Client: A lone arginine stands out among the tyrosines at this site on gamma-glutamylcyclotransferase from Flavobacteriaceae. My binder is a nanobody, numbered sequentially rather than by an antibody scheme.

The target sequence is: MQYLFTYGTLQNHEIQNHVFGRRLHGSRDILEAFRFSSEKIMGRYLVVEETKNTSDQIEGVVYELQQNELAMADQYEGEAYKKIEVSLKSGKIAWVYTKA

The starting nanobody is: QVQLVETGGGLVQAGGSLRLSCAASGNISDFHILGWYRQAPGKQRELVAAIFGISSTRYADSVQGRFTISRDNAKNAVYLQMNSLTPEDTAVYFCNAKSLDTDTFRSDYDYWGQGTQVTVSS

The two are predicted to dock like this:
Amino acid sequence: MQYLFTYGTLQNHEIQNHVFGRRLHGSRDILEAFRFSSEKIMGRYLVVEETKNTSDQIEGVVYELQQNELAMADQYEGEAYKKIEVSLKSGKIAWVYTKA
Amino acid sequence: QVQLVETGGGLVQAGGSLRLSCAASGNISDFHILGWYRQAPGKQRELVAAIFGISSTRYADSVQGRFTISRDNAKNAVYLQMNSLTPEDTAVYFCNAKSLDTDTFRSDYDYWGQGTQVTVSS
């Protein structure tokens, strides 16, 4: 079992159906010590960057993924993002896509 | 309000090619899902090809390997290159652009063009 924290288009059910072949069920969570970058990918897509300040917070949704589904998310996010493992405010250990 | 206008339809012999274009009055980089749909007489509208997010694509099984969706943000346009056409590809082709709410990422706006007729003769 893997957790994925999302702050962008993967929260959309139509995109989830495209990427995973199913609708995901998630819960609200918070990524601490990150902020949205002022520079978006292609001028449109959100990306987060790590800070030194735990008061910097990103609200998002955490989903439980099967092992093979993480690779599907990697293919969707592409080379513009890299994946790191973090501890969320809830205490869940999750993957998050950040600037590559 | 965004307007989508399709061009490039017409009559073509089986085995031939067409390139459909969809010009948008708004900025296509504002949309999160861009697609081409088609509707043949007496049938429901069906997805042909779509771009999701940055570059992820999906094709209907019947067109996989023959059709290519693309976009050109500088020209503010979405394209459908259709190769190896068969009479079963005859339909009205519609451009579609969907935006997501930037806060919730739920579906927000869903815009459609008027359609362009593609007719493939045997």

Consultant: That arginine is target Arg44, a loop residue that hydrogen-bonds to the backbone of binder Asp30 in CDR1. CDR2 lies against target His18, Tyr45 and Tyr76, and CDR3 covers the stretch around target Asn12. All the complexes here are computed models, so every outcome is a prediction, not a measurement. Each variant is compared with the reference, meaning the best design so far.

Client: What about K98T in CDR3? The lysine rests against target Glu14 and forms a salt bridge with it.

Consultant: That variant is predicted to bind worse. Threonine hardly reaches Glu14, and the lost charge pairing probably outweighs the contacts CDR1 gains with target Arg44.

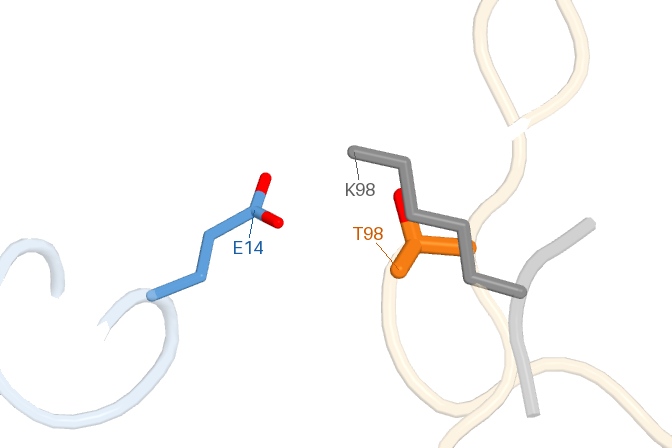
K98T beside target Glu14, with the old side chain gray, the new one orange and target residues blue. Here and below, any dashes link polar atoms that lie close in one sampled model; the text counts only contacts that most of the models share.

Client: And H32F/L100G? His32 in CDR1 grazes target Thr9, Arg44 and Tyr45, while Leu100 in CDR3 sits against Thr9 and Asn12.

Consultant: The calculation disfavors the pair. Phe32 settles on target Thr9, Asn12 and Ile15, but Gly100 only skims Asn12, and the binder shifts. Losing the leucine may be the cost, though the swaps can't be separated.

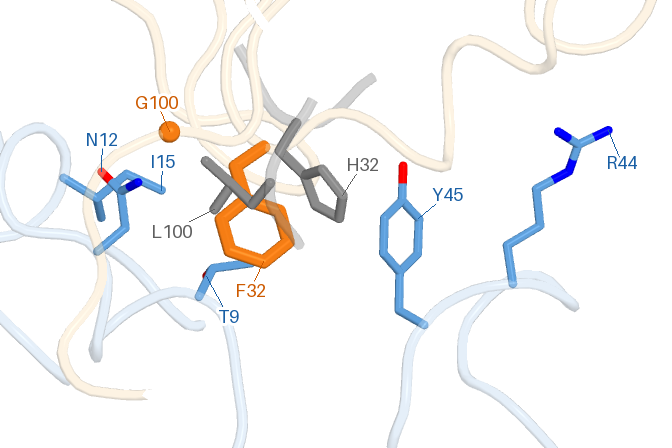
H32F/L100G with target Thr9, Asn12, Ile15, Arg44 and Tyr45.

Client: How does G53N/S107T fare? The backbone of Gly53 in CDR2 hydrogen-bonds to target Tyr45, and Ser107 in CDR3 brushes target Asn12.

Consultant: The modelled interaction gets weaker. Asn53 bonds to and leans on Tyr45, and Thr107 bonds to target Glu14, but binder Ser56 loses its hydrogen bond to target His18. CDR2 may be disturbed, although either swap could be responsible.

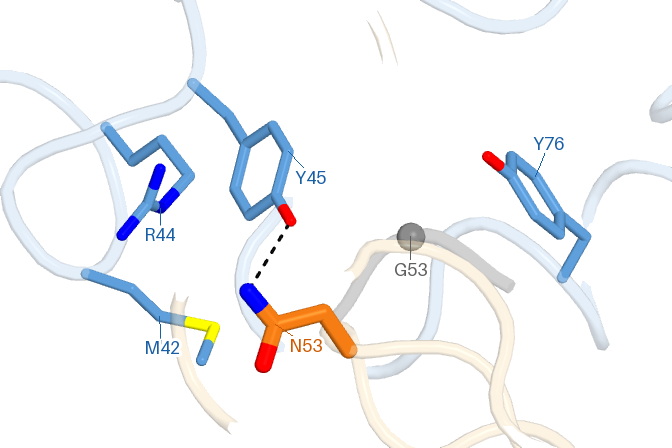
G53N with target Met42, Arg44, Tyr45 and Tyr76.

Client: What does L100I do, given the leucine's contacts with target Thr9 and Asn12?

Consultant: It is predicted to strengthen binding, and this variant becomes the reference. Isoleucine keeps both contacts and adds target Ile15, while binder Ser29 and His32 gain hydrogen bonds to target Arg44. Branching nearer the backbone seems to fit this patch better while keeping the side chain hydrophobic.

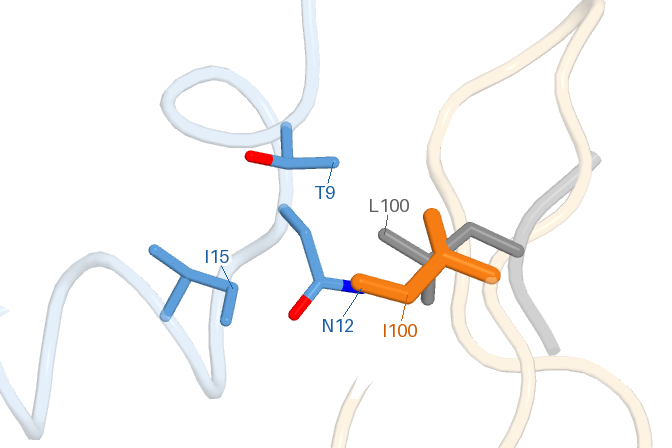
L100I with target Thr9, Asn12 and Ile15.

Client: Take F105V, in CDR3. The ring lies on target Tyr7, Gly8 and Gln11, and the backbone hydrogen-bonds to Asn12.

Consultant: Predicted binding is worse. Valine keeps the backbone bond and touches target Gly8 and Thr9, but gives up Tyr7 and Gln11. It is probably too small to span the surface the ring covers.

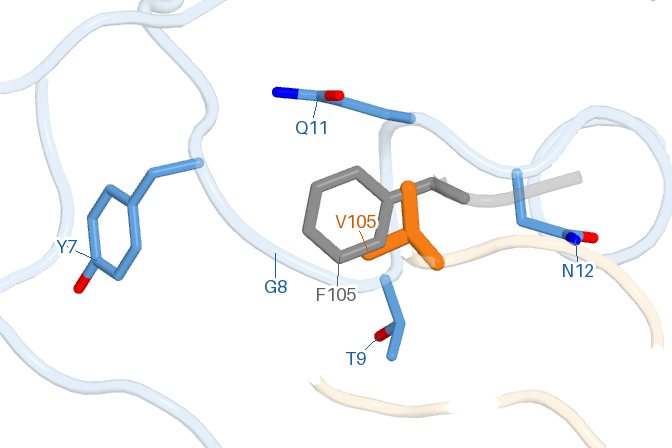
F105V with target Tyr7, Gly8, Thr9, Gln11 and Asn12.

Client: What about G53S alone, at the glycine whose backbone bonds to target Tyr45?

Consultant: It is strongly disfavored by the calculation. Serine touches and hydrogen-bonds to Tyr45, while binder Ile100 comes away from target Thr9. Those contacts hardly explain so large a drop. The loop may need a backbone shape that glycine adopts most easily.

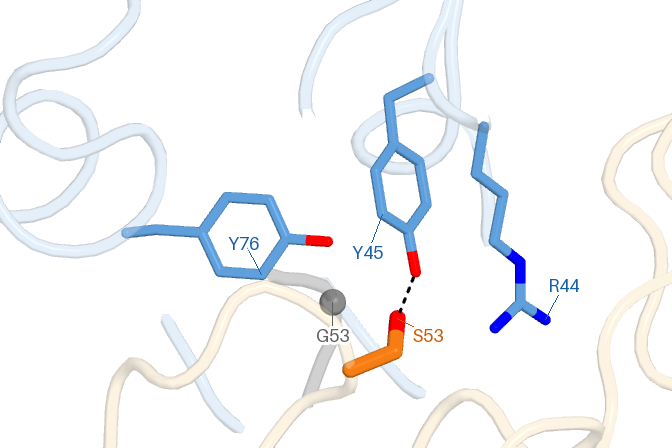
G53S with target Arg44, Tyr45 and Tyr76.

Client: And F52A? In the reference, this CDR2 ring contacts target Ile15, His18 and Tyr76.

Consultant: Predicted binding is about the same, so the reference stays. Alanine still meets His18 and Tyr76. Binder Ile54 and Ser55 gain backbone hydrogen bonds to target Tyr76 and Gln75, while binder Lys98 loses its salt bridge. Gains and losses may cancel, which suggests the ring is dispensable.

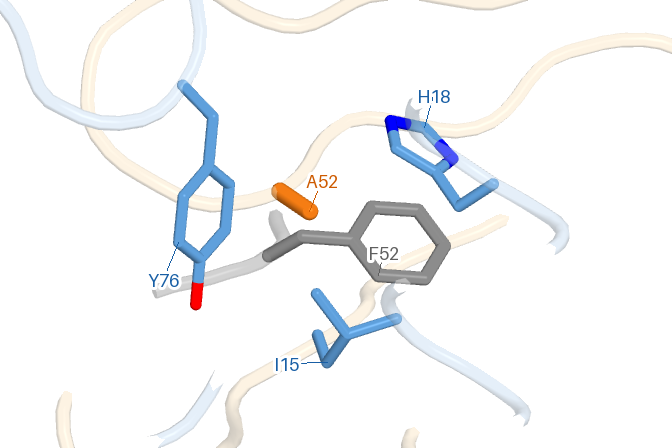
F52A with target Ile15, His18 and Tyr76.

Client: How about F52L/R58K? That changes the same ring along with Arg58 in CDR2, which rests on target His18.

Consultant: The calculation favors this pair, and both swaps join L100I in the reference. Leu52 lies against target His18 and Tyr76, while Lys58 keeps the His18 contact and adds a hydrogen bond to its backbone. That bond or the leucine's fit against the helices could be helping, but neither swap can take the credit alone.

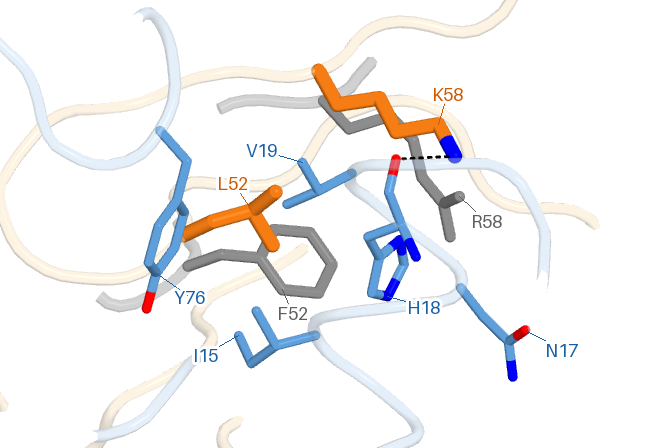
F52L/R58K with target Ile15, Asn17, His18, Val19 and Tyr76.

Client: What happens with S99E? This CDR3 serine has no lasting contact with the target.

Consultant: The modelled interaction gets much weaker. Glutamate makes no lasting contact either, so the contacts offer no explanation. A larger, charged side chain might unsettle the loop between binder Lys98 and Ile100.

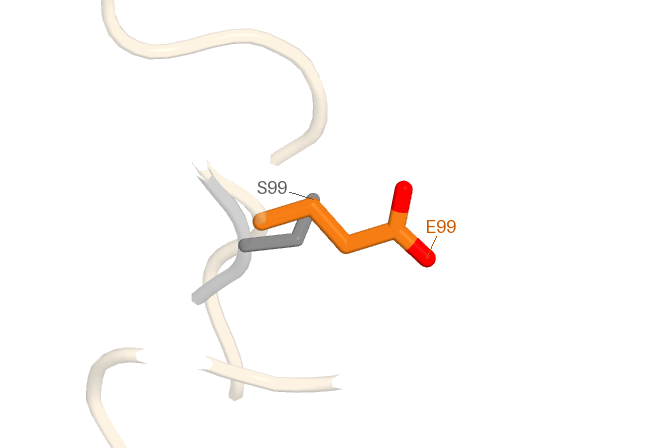
S99E, with no target residue near enough to draw.

Client: And I100N, where the isoleucine touches target Thr9, Asn12 and Ile15?

Consultant: It is predicted to bind far worse. Asparagine trades that packing for a backbone hydrogen bond to Asn12. The binder shifts, and its Ser29 and Asp30 lose their bonds to target Arg44. Hydrophobic bulk here probably helps seat the whole nanobody.

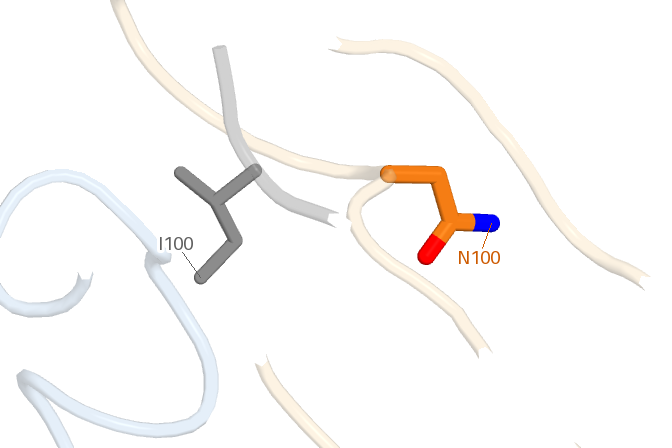
I100N, with the old binder laid onto the new pose and no target residue near enough to draw.

Client: Consider F105V/R106L. Phe105 covers target Tyr7, Gly8 and Gln11, and its neighbor Arg106 just brushes target Asn12.

Consultant: Together they are predicted to weaken binding greatly. Val105 keeps Gly8, Gln11 and the backbone bond to Asn12 but loses Tyr7, and Leu106 stays peripheral. The missing ring likely contributes. The drop is larger than for F105V alone, but the reference differs too, so the share due to R106L is uncertain.

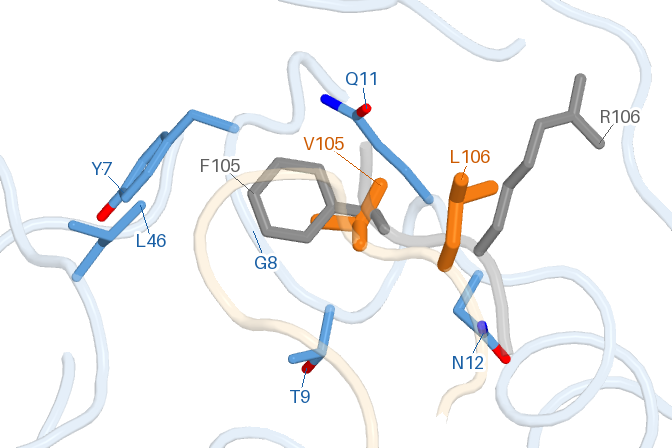
F105V/R106L with target Tyr7, Gly8, Thr9, Gln11, Asn12 and Leu46.

Client: What about H32D? The histidine now hydrogen-bonds to target Arg44 and lies against both it and Tyr45.

Consultant: The modelled interaction gets stronger, and H32D is carried into the reference. Aspartate forms a salt bridge with Arg44 and a hydrogen bond to Tyr45. Binder Asp30 gives up its own salt bridge to Arg44, but the Ile100 backbone now bonds to that arginine, and Phe105 reaches target Leu46. A short acid plausibly suits this spot because it can pair with the positive charge and the tyrosine at once.

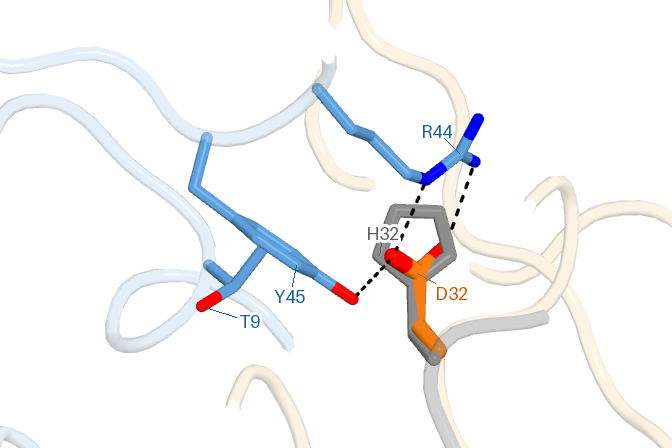
H32D with target Thr9, Arg44 and Tyr45.

Client: How does T102W fare? This CDR3 threonine only grazes target Arg44.

Consultant: It is disfavored by the calculation. Tryptophan spreads over target Thr9, Arg44, Tyr45 and Leu46, but binder Ile100 loses its bond to Arg44 and Phe105 loses Leu46. The bulky ring seems to displace contacts worth more than its own.

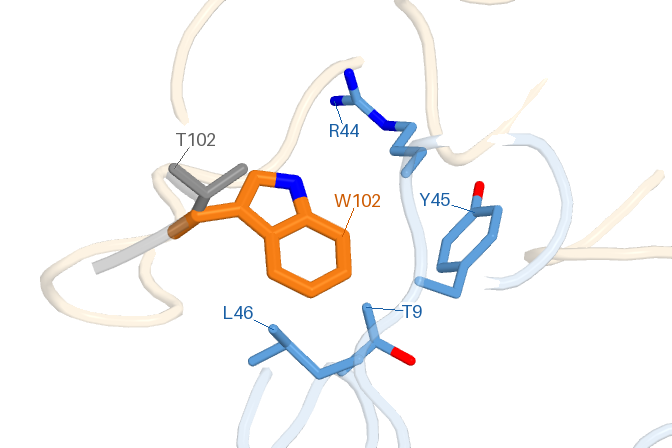
T102W with target Thr9, Arg44, Tyr45 and Leu46.

Client: And G53D? In this reference the glycine has only light contact with target Tyr45 and Tyr76.

Consultant: Predicted binding is far worse. Aspartate hydrogen-bonds to target Thr9 and Tyr76 and presses on Tyr45, yet binder Ile100 and Phe105 again lose target Arg44 and Leu46. As with serine, new contacts apparently fail to repay the loss of glycine's compactness or flexibility.

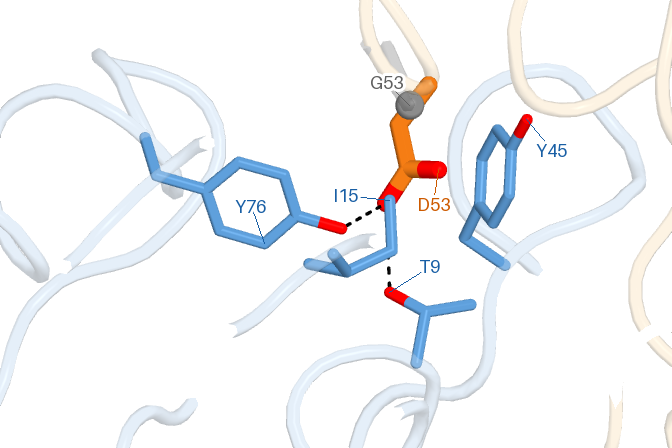
G53D with target Thr9, Ile15, Tyr45 and Tyr76.

Client: What of G53P/I100P? It changes that glycine and the isoleucine, which touches target Thr9, Asn12 and Ile15 and bonds to Arg44.

Consultant: The calculation disfavors it heavily. No reliable arrangement of the complex emerges, so I can't describe new contacts. Proline restricts the backbone and lacks an amide hydrogen, which could distort either loop.

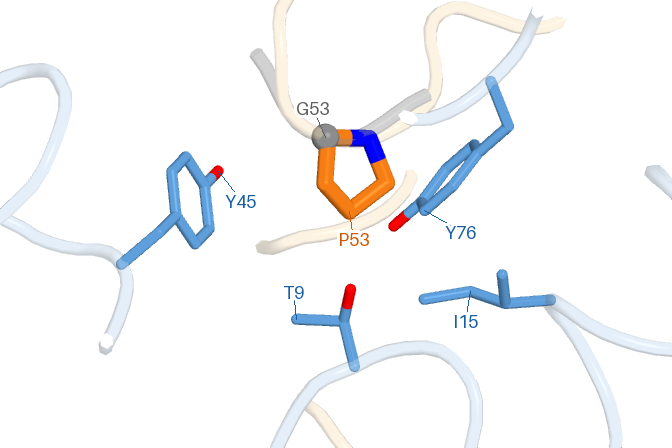
G53P with target Thr9, Ile15, Tyr45 and Tyr76.

Client: Take L52T/S56G, in CDR2. Leu52 now meets target Ile15, His18 and Tyr76, and Ser56 rests on Tyr76.

Consultant: This variant is predicted to bind much worse. Thr52 keeps the same partners, but Gly56 only skims target Gln75 and Tyr76, and binder Lys58 moves its hydrogen bond from the backbone of target His18 to that of Asn17. Since alanine is tolerated at 52 in an earlier reference, I suspect the glycine loosens the loop, though threonine's polarity could also matter.

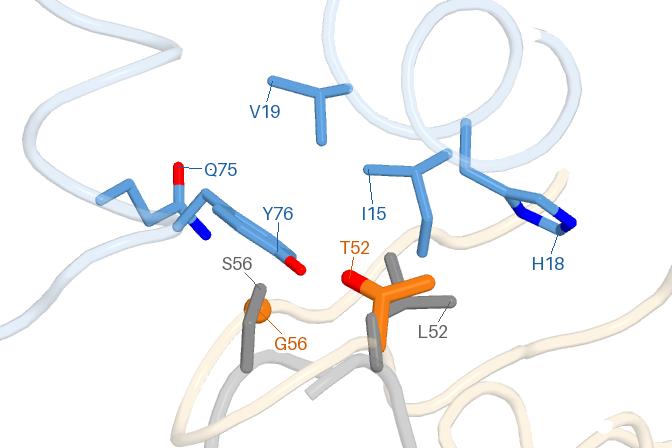
L52T/S56G with target Ile15, His18, Val19, Gln75 and Tyr76.

Client: How about F105T/R106L? Phe105 covers target Tyr7, Gly8, Gln11 and Leu46 and bonds to Asn12, which binder Arg106 brushes.

Consultant: The modelled interaction gets far weaker. Neither new residue stays in contact with the target, and binder Ser107 loses its hydrogen bond to Asn12. The swaps are confounded, but the result fits a role for the ring in anchoring this part of CDR3.

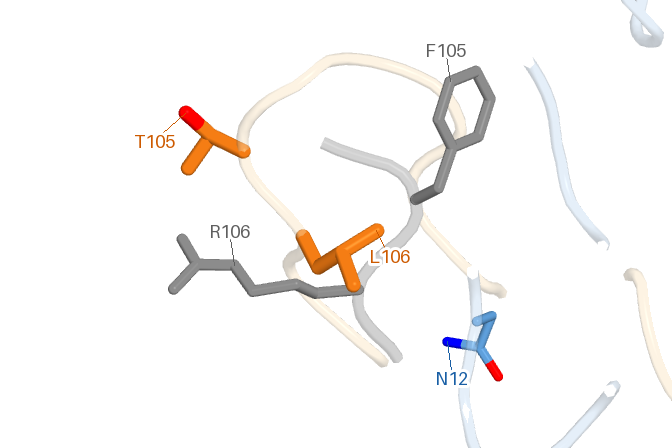
F105T/R106L near target Asn12, with the old binder laid onto the new pose.

Client: And D32Y, replacing the aspartate that pairs with target Arg44 and bonds to Tyr45?

Consultant: It is predicted to weaken binding sharply. Tyrosine lies against target Thr9, Arg44 and Tyr45, but the salt bridge is gone, as is the bond from binder Ile100 to Arg44. Aromatic packing appears to be a poor substitute for charge here.

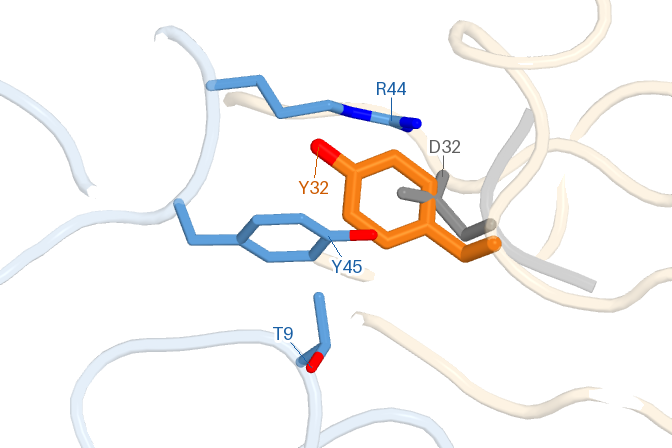
D32Y with target Thr9, Arg44 and Tyr45.

Client: Which design is best overall?

Consultant: It is H32D/F52L/R58K/L100I, which is predicted to bind far better than the start and has a confidently modelled interface.

Its sequence is: QVQLVETGGGLVQAGGSLRLSCAASGNISDFDILGWYRQAPGKQRELVAAILGISSTKYADSVQGRFTISRDNAKNAVYLQMNSLTPEDTAVYFCNAKSIDTDTFRSDYDYWGQGTQVTVSS

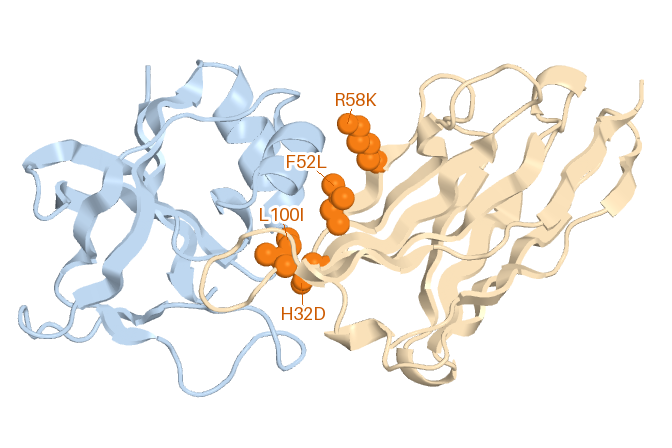
The whole final complex, with the target pale blue, the binder pale orange and the side chains changed by H32D/F52L/R58K/L100I as orange spheres.

Client: So what does this target want from a binder?

Consultant: The predictions favor matched charges around well-fitted hydrophobic side chains. For charge, that means aspartate at binder position 32 facing target Arg44, and lysine at 98 facing target Glu14. For packing, they favor isoleucine at 100 against target Thr9, Asn12 and Ile15, and phenylalanine at 105 across target Tyr7, Gly8, Gln11 and Leu46.

In CDR2 they favor Leu52 and Lys58 as a pair beside target His18, with Gly53 retained and probably Ser56 too. Binder Ile33 lies on target Glu14 and Ile15, and binder Ile54 on target Ile41, Met42, Tyr45 and Tyr81, though no variant tests either.

On the binder, the predictions argue against replacing Gly53, shrinking Phe105 or making position 100 polar. They also disfavor tyrosine at 32, glutamate at 99 and tryptophan at 102. Extra local contacts often accompany weaker predicted binding here, so judge each swap by what the rest of the interface keeps as well.